Student: The target is regulatory protein RecX, with this sequence: MAFYSRGRRPLAEEEKSTDAAKARTRAMELLAGQELSSGQLYERLNRRYTQQTSAAVVAEMVQREYINDARYAETCAHALLAAKKSRRAAAQNLRQKGLAAGEIQQALDAVYTPDASGEDPELEAAAALVEGHYRKKLEAGRRDLVIAALQRRGFSYSIIKEAIRRIEEE

The starting minibinder is: SETRERFKAEIEEIKAKLRAAIELTKDNPDAADRRALSQQLIDEGDDLLRTVISLLEKGIGVGGQQRRLEILKAMAEQLLAKARQ

Every structure and binding outcome here is a computer prediction, not a measurement. What does Ile71Val do to the binder?

Tutor: Computed binding goes down. Ile71, on the binder's third helix, nestles among the target's Met28, Leu31, Ala32 and Tyr66. The mutant has no reliable predicted pose, but valine is one carbon smaller and probably fills this hydrophobic patch less well.

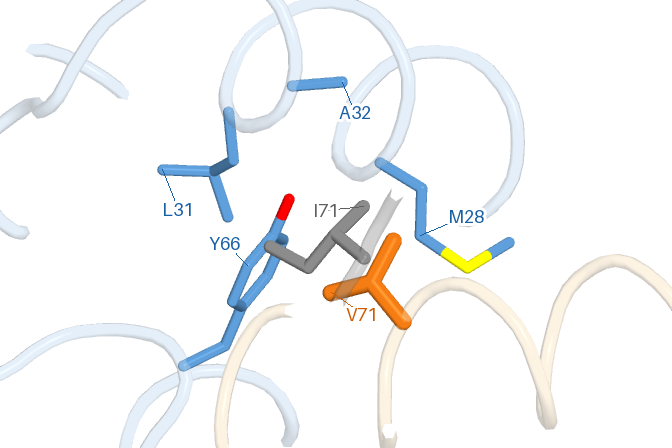
Ile71Val beside target Met28, Leu31, Ala32 and Tyr66, with the old side chain gray, the new one orange and target residues blue. Throughout, dashed lines are the polar contacts of just the one model drawn; the description keeps to bonds found in a majority of the models.

Student: What about Arg67Lys?

Tutor: Computed binding goes down sharply. Arg67, also on helix 3, rests against the target's Glu65 and forms a salt bridge with it, while lying near the like-charged target Arg71. The mutant cannot be placed with confidence. Lysine keeps the charge, so arginine's reach or its broad hydrogen-bonding tip may be what matters.

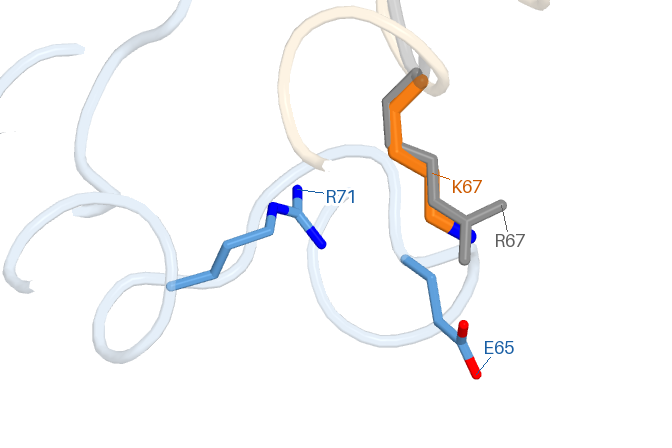
Arg67Lys laid onto the earlier design's pose, with target Glu65 and Arg71.

Student: How does Ile71Phe fare?

Tutor: It takes computed binding far down, and no trustworthy pose emerges. Phenylalanine is hydrophobic too, but its rigid ring may not fit where isoleucine meets the target's Met28, Leu31, Ala32 and Tyr66.

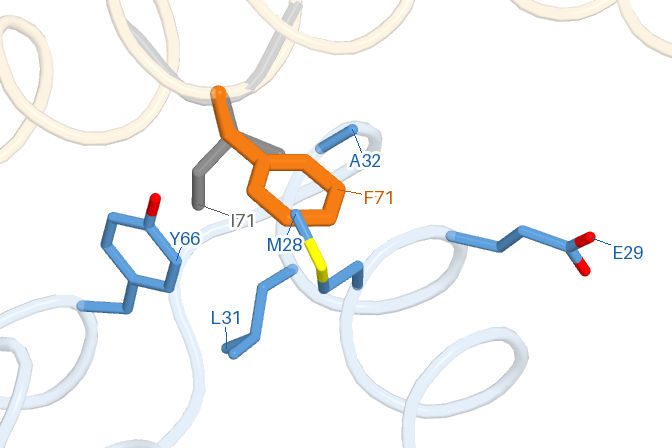
Ile71Phe overlaid on the earlier pose, with target Met28, Glu29, Leu31, Ala32 and Tyr66.

Student: And the pair Gln65Arg/Arg67Lys?

Tutor: Computed binding goes down a long way. Gln65, on binder helix 3, only grazes the target's Glu35, and the mutant's contacts are uncertain. An arginine might in principle pair with that glutamate, but it does not rescue a design carrying Lys67.

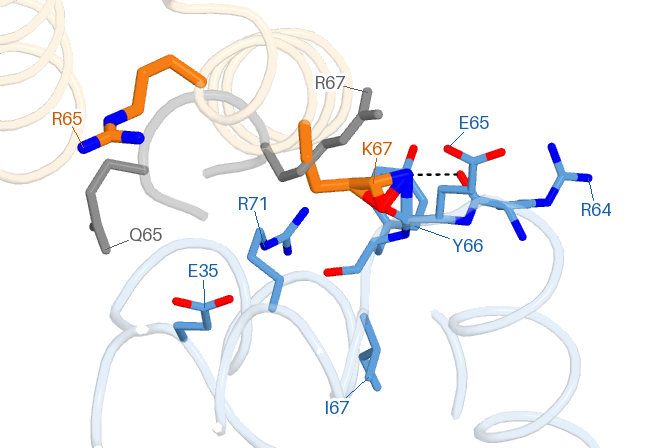
Gln65Arg/Arg67Lys near target Glu35, Arg64, Glu65, Tyr66 and Arg71.

Student: What happens with Ile60His/Arg68Leu?

Tutor: Computed binding goes down steeply. Ile60, in a binder loop, lies against the target's Thr75, His78 and Ala79. Arg68, on helix 3, hydrogen-bonds to the backbone of target Ala32 and Gly33 and touches Gln34. Histidine is more polar than isoleucine, and leucine's side chain cannot donate hydrogen bonds. Either could hurt, and with no dependable pose their effects cannot be separated.

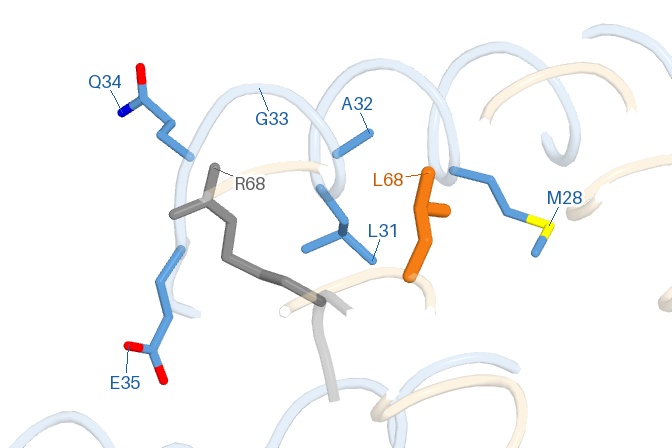
Arg68Leu beside target Leu31, Ala32, Gly33 and Gln34.

Student: And Ile60His/Ile71Lys?

Tutor: Again computed binding goes far down, and the binder's placement is unclear. Two hydrophobic contacts are altered at once. Burying a lysine against the target's Met28 and Leu31 is likely costly, though the loop edit may contribute.

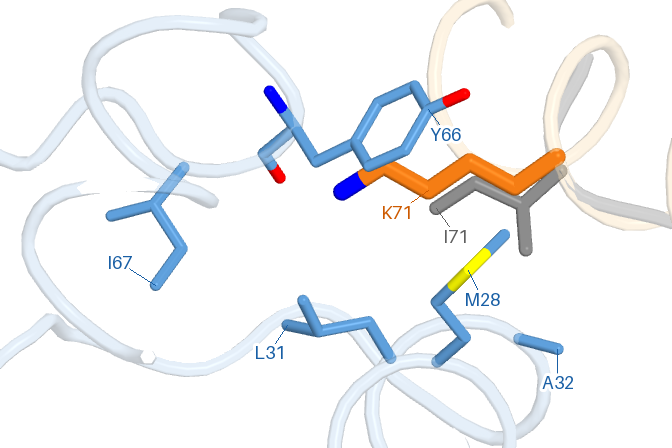
Ile71Lys laid onto the earlier pose, with target Met28, Leu31, Ala32, Tyr66 and Ile67.

Student: What does Arg68Gly do?

Tutor: It sends computed binding down. The pose is uncertain, but glycine has no side chain to reach the backbone of target Ala32 and Gly33, and it may also loosen helix 3. The starting design remains the running best.

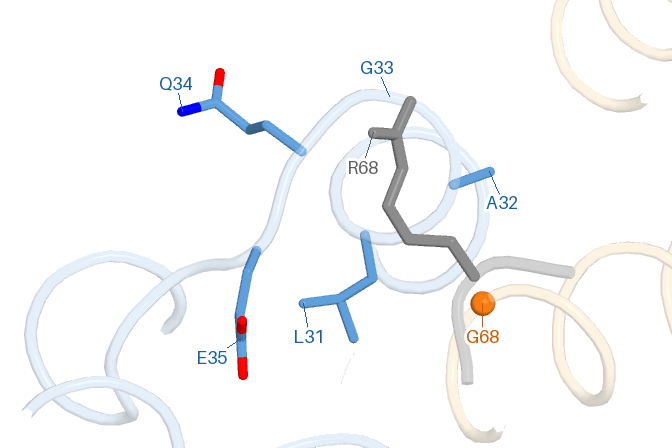
Arg68Gly beside the target stretch from Leu31 to Glu35.

Student: How about Gly64Asp?

Tutor: Computed binding goes up, making this mutant the running best. Gly64, on binder helix 3, hardly reaches the target's Glu35 and Arg71. Aspartate forms a salt bridge with that arginine, which plausibly outweighs sitting against the like-charged Glu35.

Other contacts shift too. Binder Arg67 gives up its salt bridge to target Glu65, gaining a hydrogen bond to the backbone of Leu31 and contact with Glu35. The binder's Glu44 leaves target Gly33, and its Ile60 leaves target Ala79.

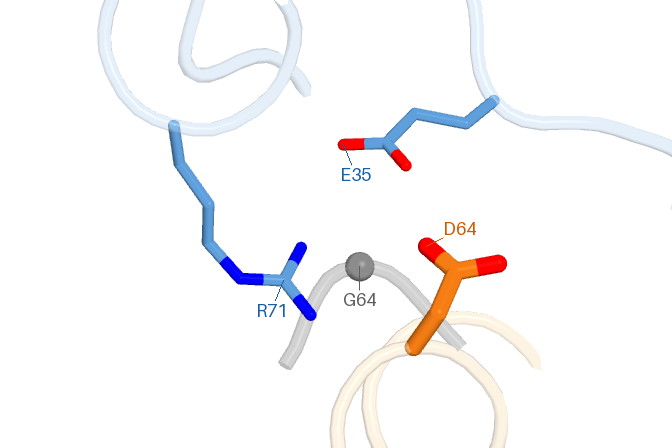
Gly64Asp with target Glu35 and Arg71.

Student: With Asp64 carried forward, what does Gln40Ala do?

Tutor: Computed binding stays about level, so the edit is not kept. Gln40, on binder helix 2, touches and hydrogen-bonds to the target's Glu29, whereas alanine makes no lasting contact. That bond seems to add little, perhaps because water serves the glutamate equally well.

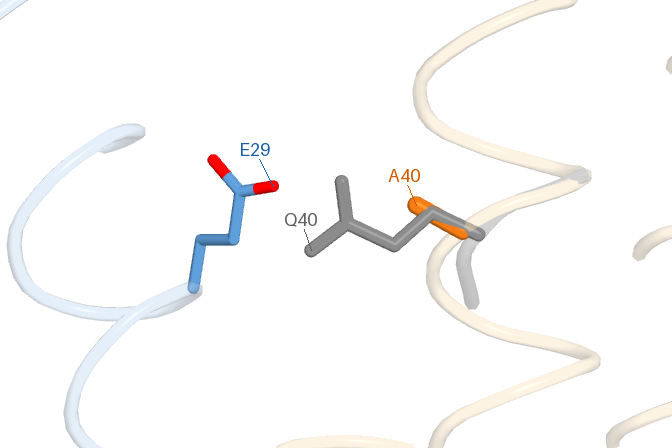
Gln40Ala with target Glu29.

Student: What about Arg67Lys on this background?

Tutor: Computed binding goes down heavily. Here binder Arg67 hydrogen-bonds to the backbone of target Leu31 and leans on Glu35 and Tyr66. The lysine mutant finds no convincing pose, again suggesting that charge alone is not enough.

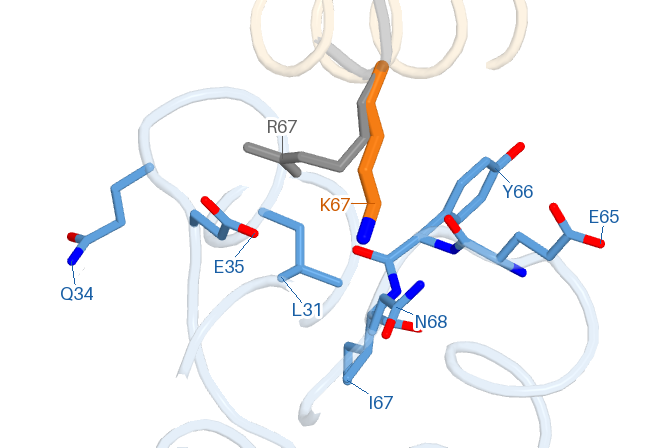
Arg67Lys overlaid on the earlier pose, near target Leu31, Glu35, Glu65 and Tyr66.

Student: And Ile53Val/Arg67Lys?

Tutor: That also drives computed binding far down, leaving the new contacts unresolved. Ile53, on binder helix 2, has no stable contact with the target. Lys67 is the likelier cause, given its effect alone, and the valine's own effect is unknown.

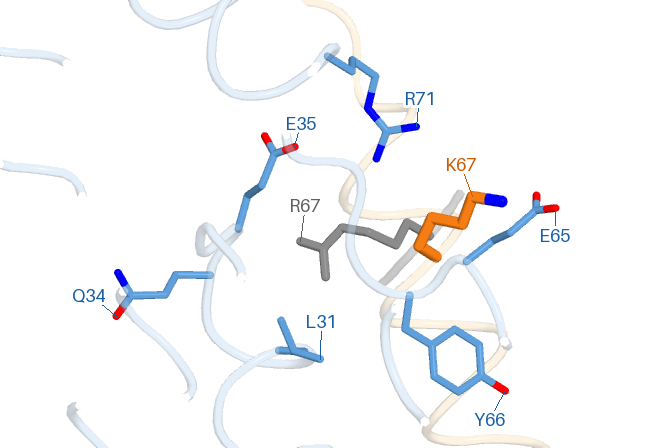
Arg67Lys near target Leu31, Gln34, Glu35, Glu65, Tyr66 and Arg71.

Student: What comes of Thr51Ser/Asp64Ala?

Tutor: Computed binding goes down by a wide margin, with no reliable pose. Thr51, on binder helix 2, does not consistently touch the target, while Ala64 cannot keep the salt bridge to target Arg71. That points toward position 64, but the pair does not isolate it. Glycine lacks the bridge too, so its loss may be only part of the explanation.

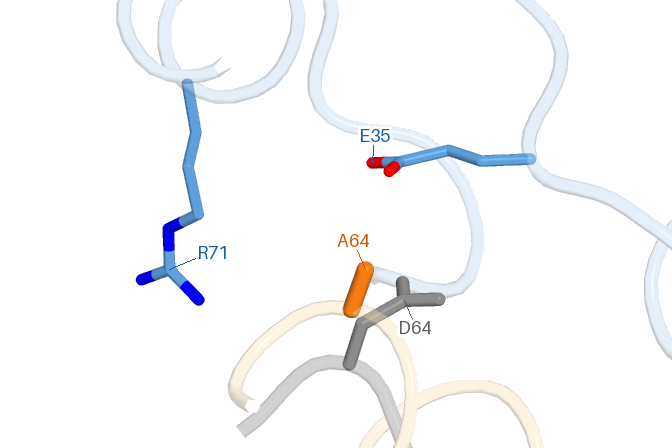
Asp64Ala with target Glu35 and Arg71.

Student: How does Leu72Ile fare?

Tutor: On this running best, computed binding goes down sharply. Leu72, on binder helix 3, sits against the target's Ala32, and the mutant cannot be positioned reliably. Isoleucine is the same size but branches nearer the backbone. The contacts do not explain so large an effect.

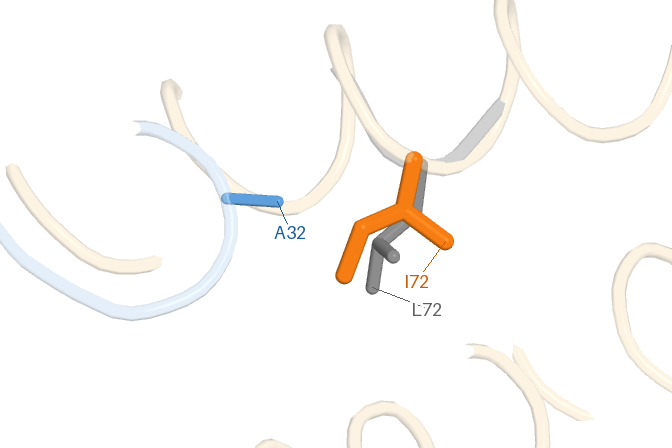
Leu72Ile laid onto the earlier pose, with target Ala32.

Student: What about Glu44Asn/Asp64Gly?

Tutor: Computed binding goes up by a large step, and this becomes the running best. Glu44, on binder helix 2, only brushes the target's Ala32 and Gly33, whereas Asn44 settles against both. Gly64 gives up the salt bridge to target Arg71. Meanwhile binder Ile60 gains contact with target Thr75, His78 and Ala79, and binder Arg67 lets go of the target's Leu31 backbone and Glu35.

Because position 64 is glycine again, this mutant differs from the start only by Glu44Asn, so that edit accounts for its advantage over the start. A shorter, neutral amide probably suits this uncharged spot at the end of a target helix better than a carboxylate does.

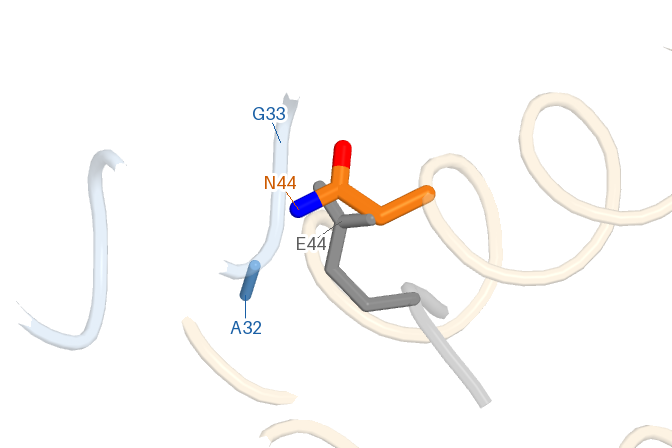
Glu44Asn with target Ala32 and Gly33.

Student: With Asn44 and Gly64 in place, what does Ile71Thr do?

Tutor: It pulls computed binding far down. Binder Ile71 still meets the target's Met28, Leu31, Ala32 and Tyr66 in the running best, while the mutant's pose is in doubt. Threonine branches the same way but is smaller and carries a hydroxyl, presumably a poor match for that oily surface.

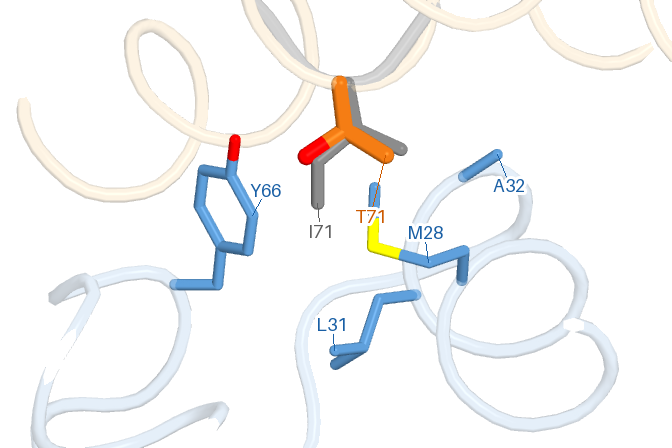
Ile71Thr overlaid on the earlier pose, with target Met28, Leu31, Ala32 and Tyr66.

Student: And Leu72Phe?

Tutor: Computed binding goes down steeply. Leucine touches the target's Ala32, but phenylalanine holds no steady contact. Binder Asn44 also loses that alanine, and binder Gln65 loses a hydrogen bond to target Glu35. The ring may be too bulky to sit there without disturbing its neighbours.

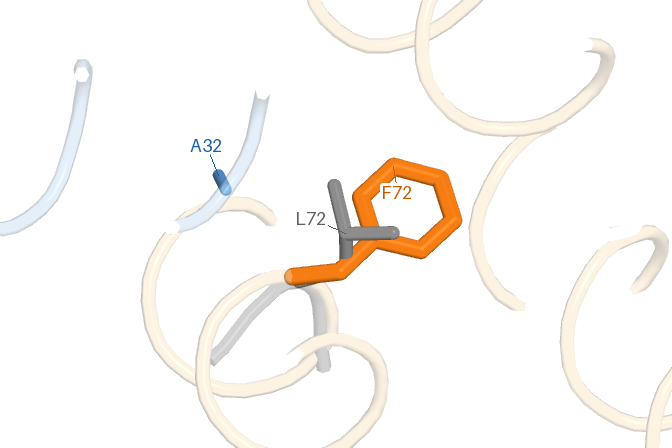
Leu72Phe with target Ala32.

Student: What does Leu72Ile do on this background?

Tutor: Here computed binding goes up, and the edit joins the running best. Isoleucine keeps leucine's contact with target Ala32, while binder Gln65 loses its hydrogen bond to target Glu35, so the contacts do not account for the gain. The same edit fares far worse alongside Glu44 and Asp64, which suggests that its fit depends on how those positions seat the binder.

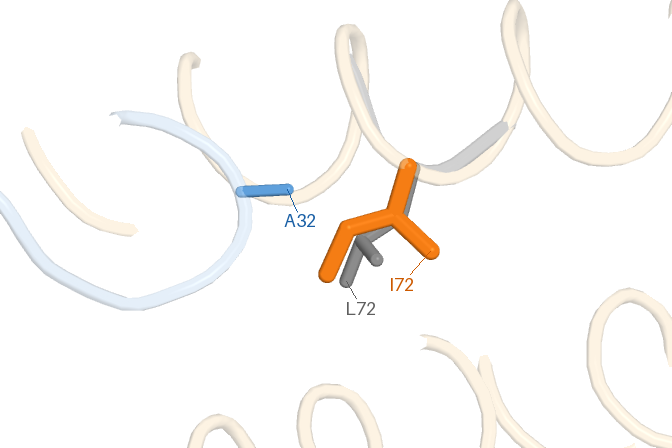
Leu72Ile with target Ala32.

Student: And Thr51Ser by itself?

Tutor: Computed binding is essentially unchanged, and Thr51 stays. Neither side chain makes a persistent contact with the target. This supports Asp64Ala as the damaging half of Thr51Ser/Asp64Ala, although the backgrounds differ.

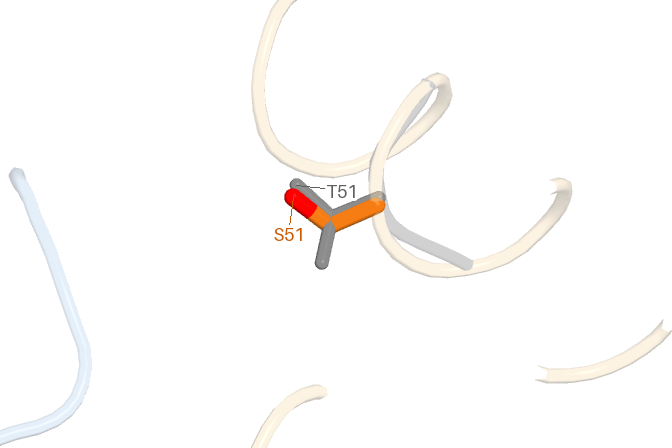
Thr51Ser, with no target residue close enough to be drawn.

Student: Which design ranks best overall?

Tutor: The one carrying Glu44Asn/Leu72Ile, which has a confidently predicted interface and computed binding far above the start. Its sequence is: SETRERFKAEIEEIKAKLRAAIELTKDNPDAADRRALSQQLIDNGDDLLRTVISLLEKGIGVGGQQRRLEIIKAMAEQLLAKARQ

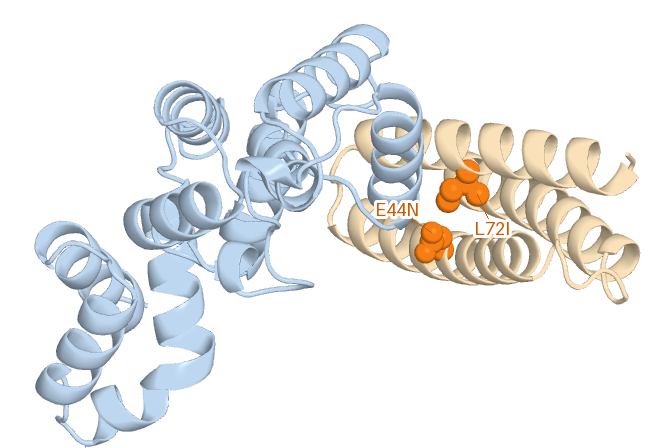
The whole final complex, with the target pale blue, the binder pale orange and the Glu44Asn and Leu72Ile side chains as orange spheres.

Student: So what does RecX want from a binder?

Tutor: The predictions favor a closely fitted interface around the target's Ala32, carried mainly by binder helix 3. Position 71 prefers isoleucine against target Met28, Leu31, Ala32 and Tyr66. Position 67 prefers arginine, which in the best design forms a salt bridge with target Glu65. Arginine is favored at 68 too, where it hydrogen-bonds to the backbone of target Ala32 and Gly33.

Beside target Ala32, the predictions favor neutral asparagine over glutamate at binder position 44, and a medium-sized aliphatic side chain at 72: isoleucine with Asn44 and Gly64, but leucine with Glu44 and Asp64. Aspartate at 64 helps the starting design, but is untested alongside Asn44.

Around this core, binder Ile60 covers target Thr75, His78 and Ala79, binder Met75 meets target Met28 and Glu29, and binder Leu37 touches that same glutamate. No single edit tests these positions, so their preferences are less certain. The binder's Gln40 and Thr51 tolerate the smaller residues tried.

The edits to avoid in the binder are smaller, aromatic or polar residues at 71, lysine at 67, glycine at 68 and phenylalanine at 72. Even a swap that preserves charge or size can move computed binding a long way, so each needs judging in the design that will carry it.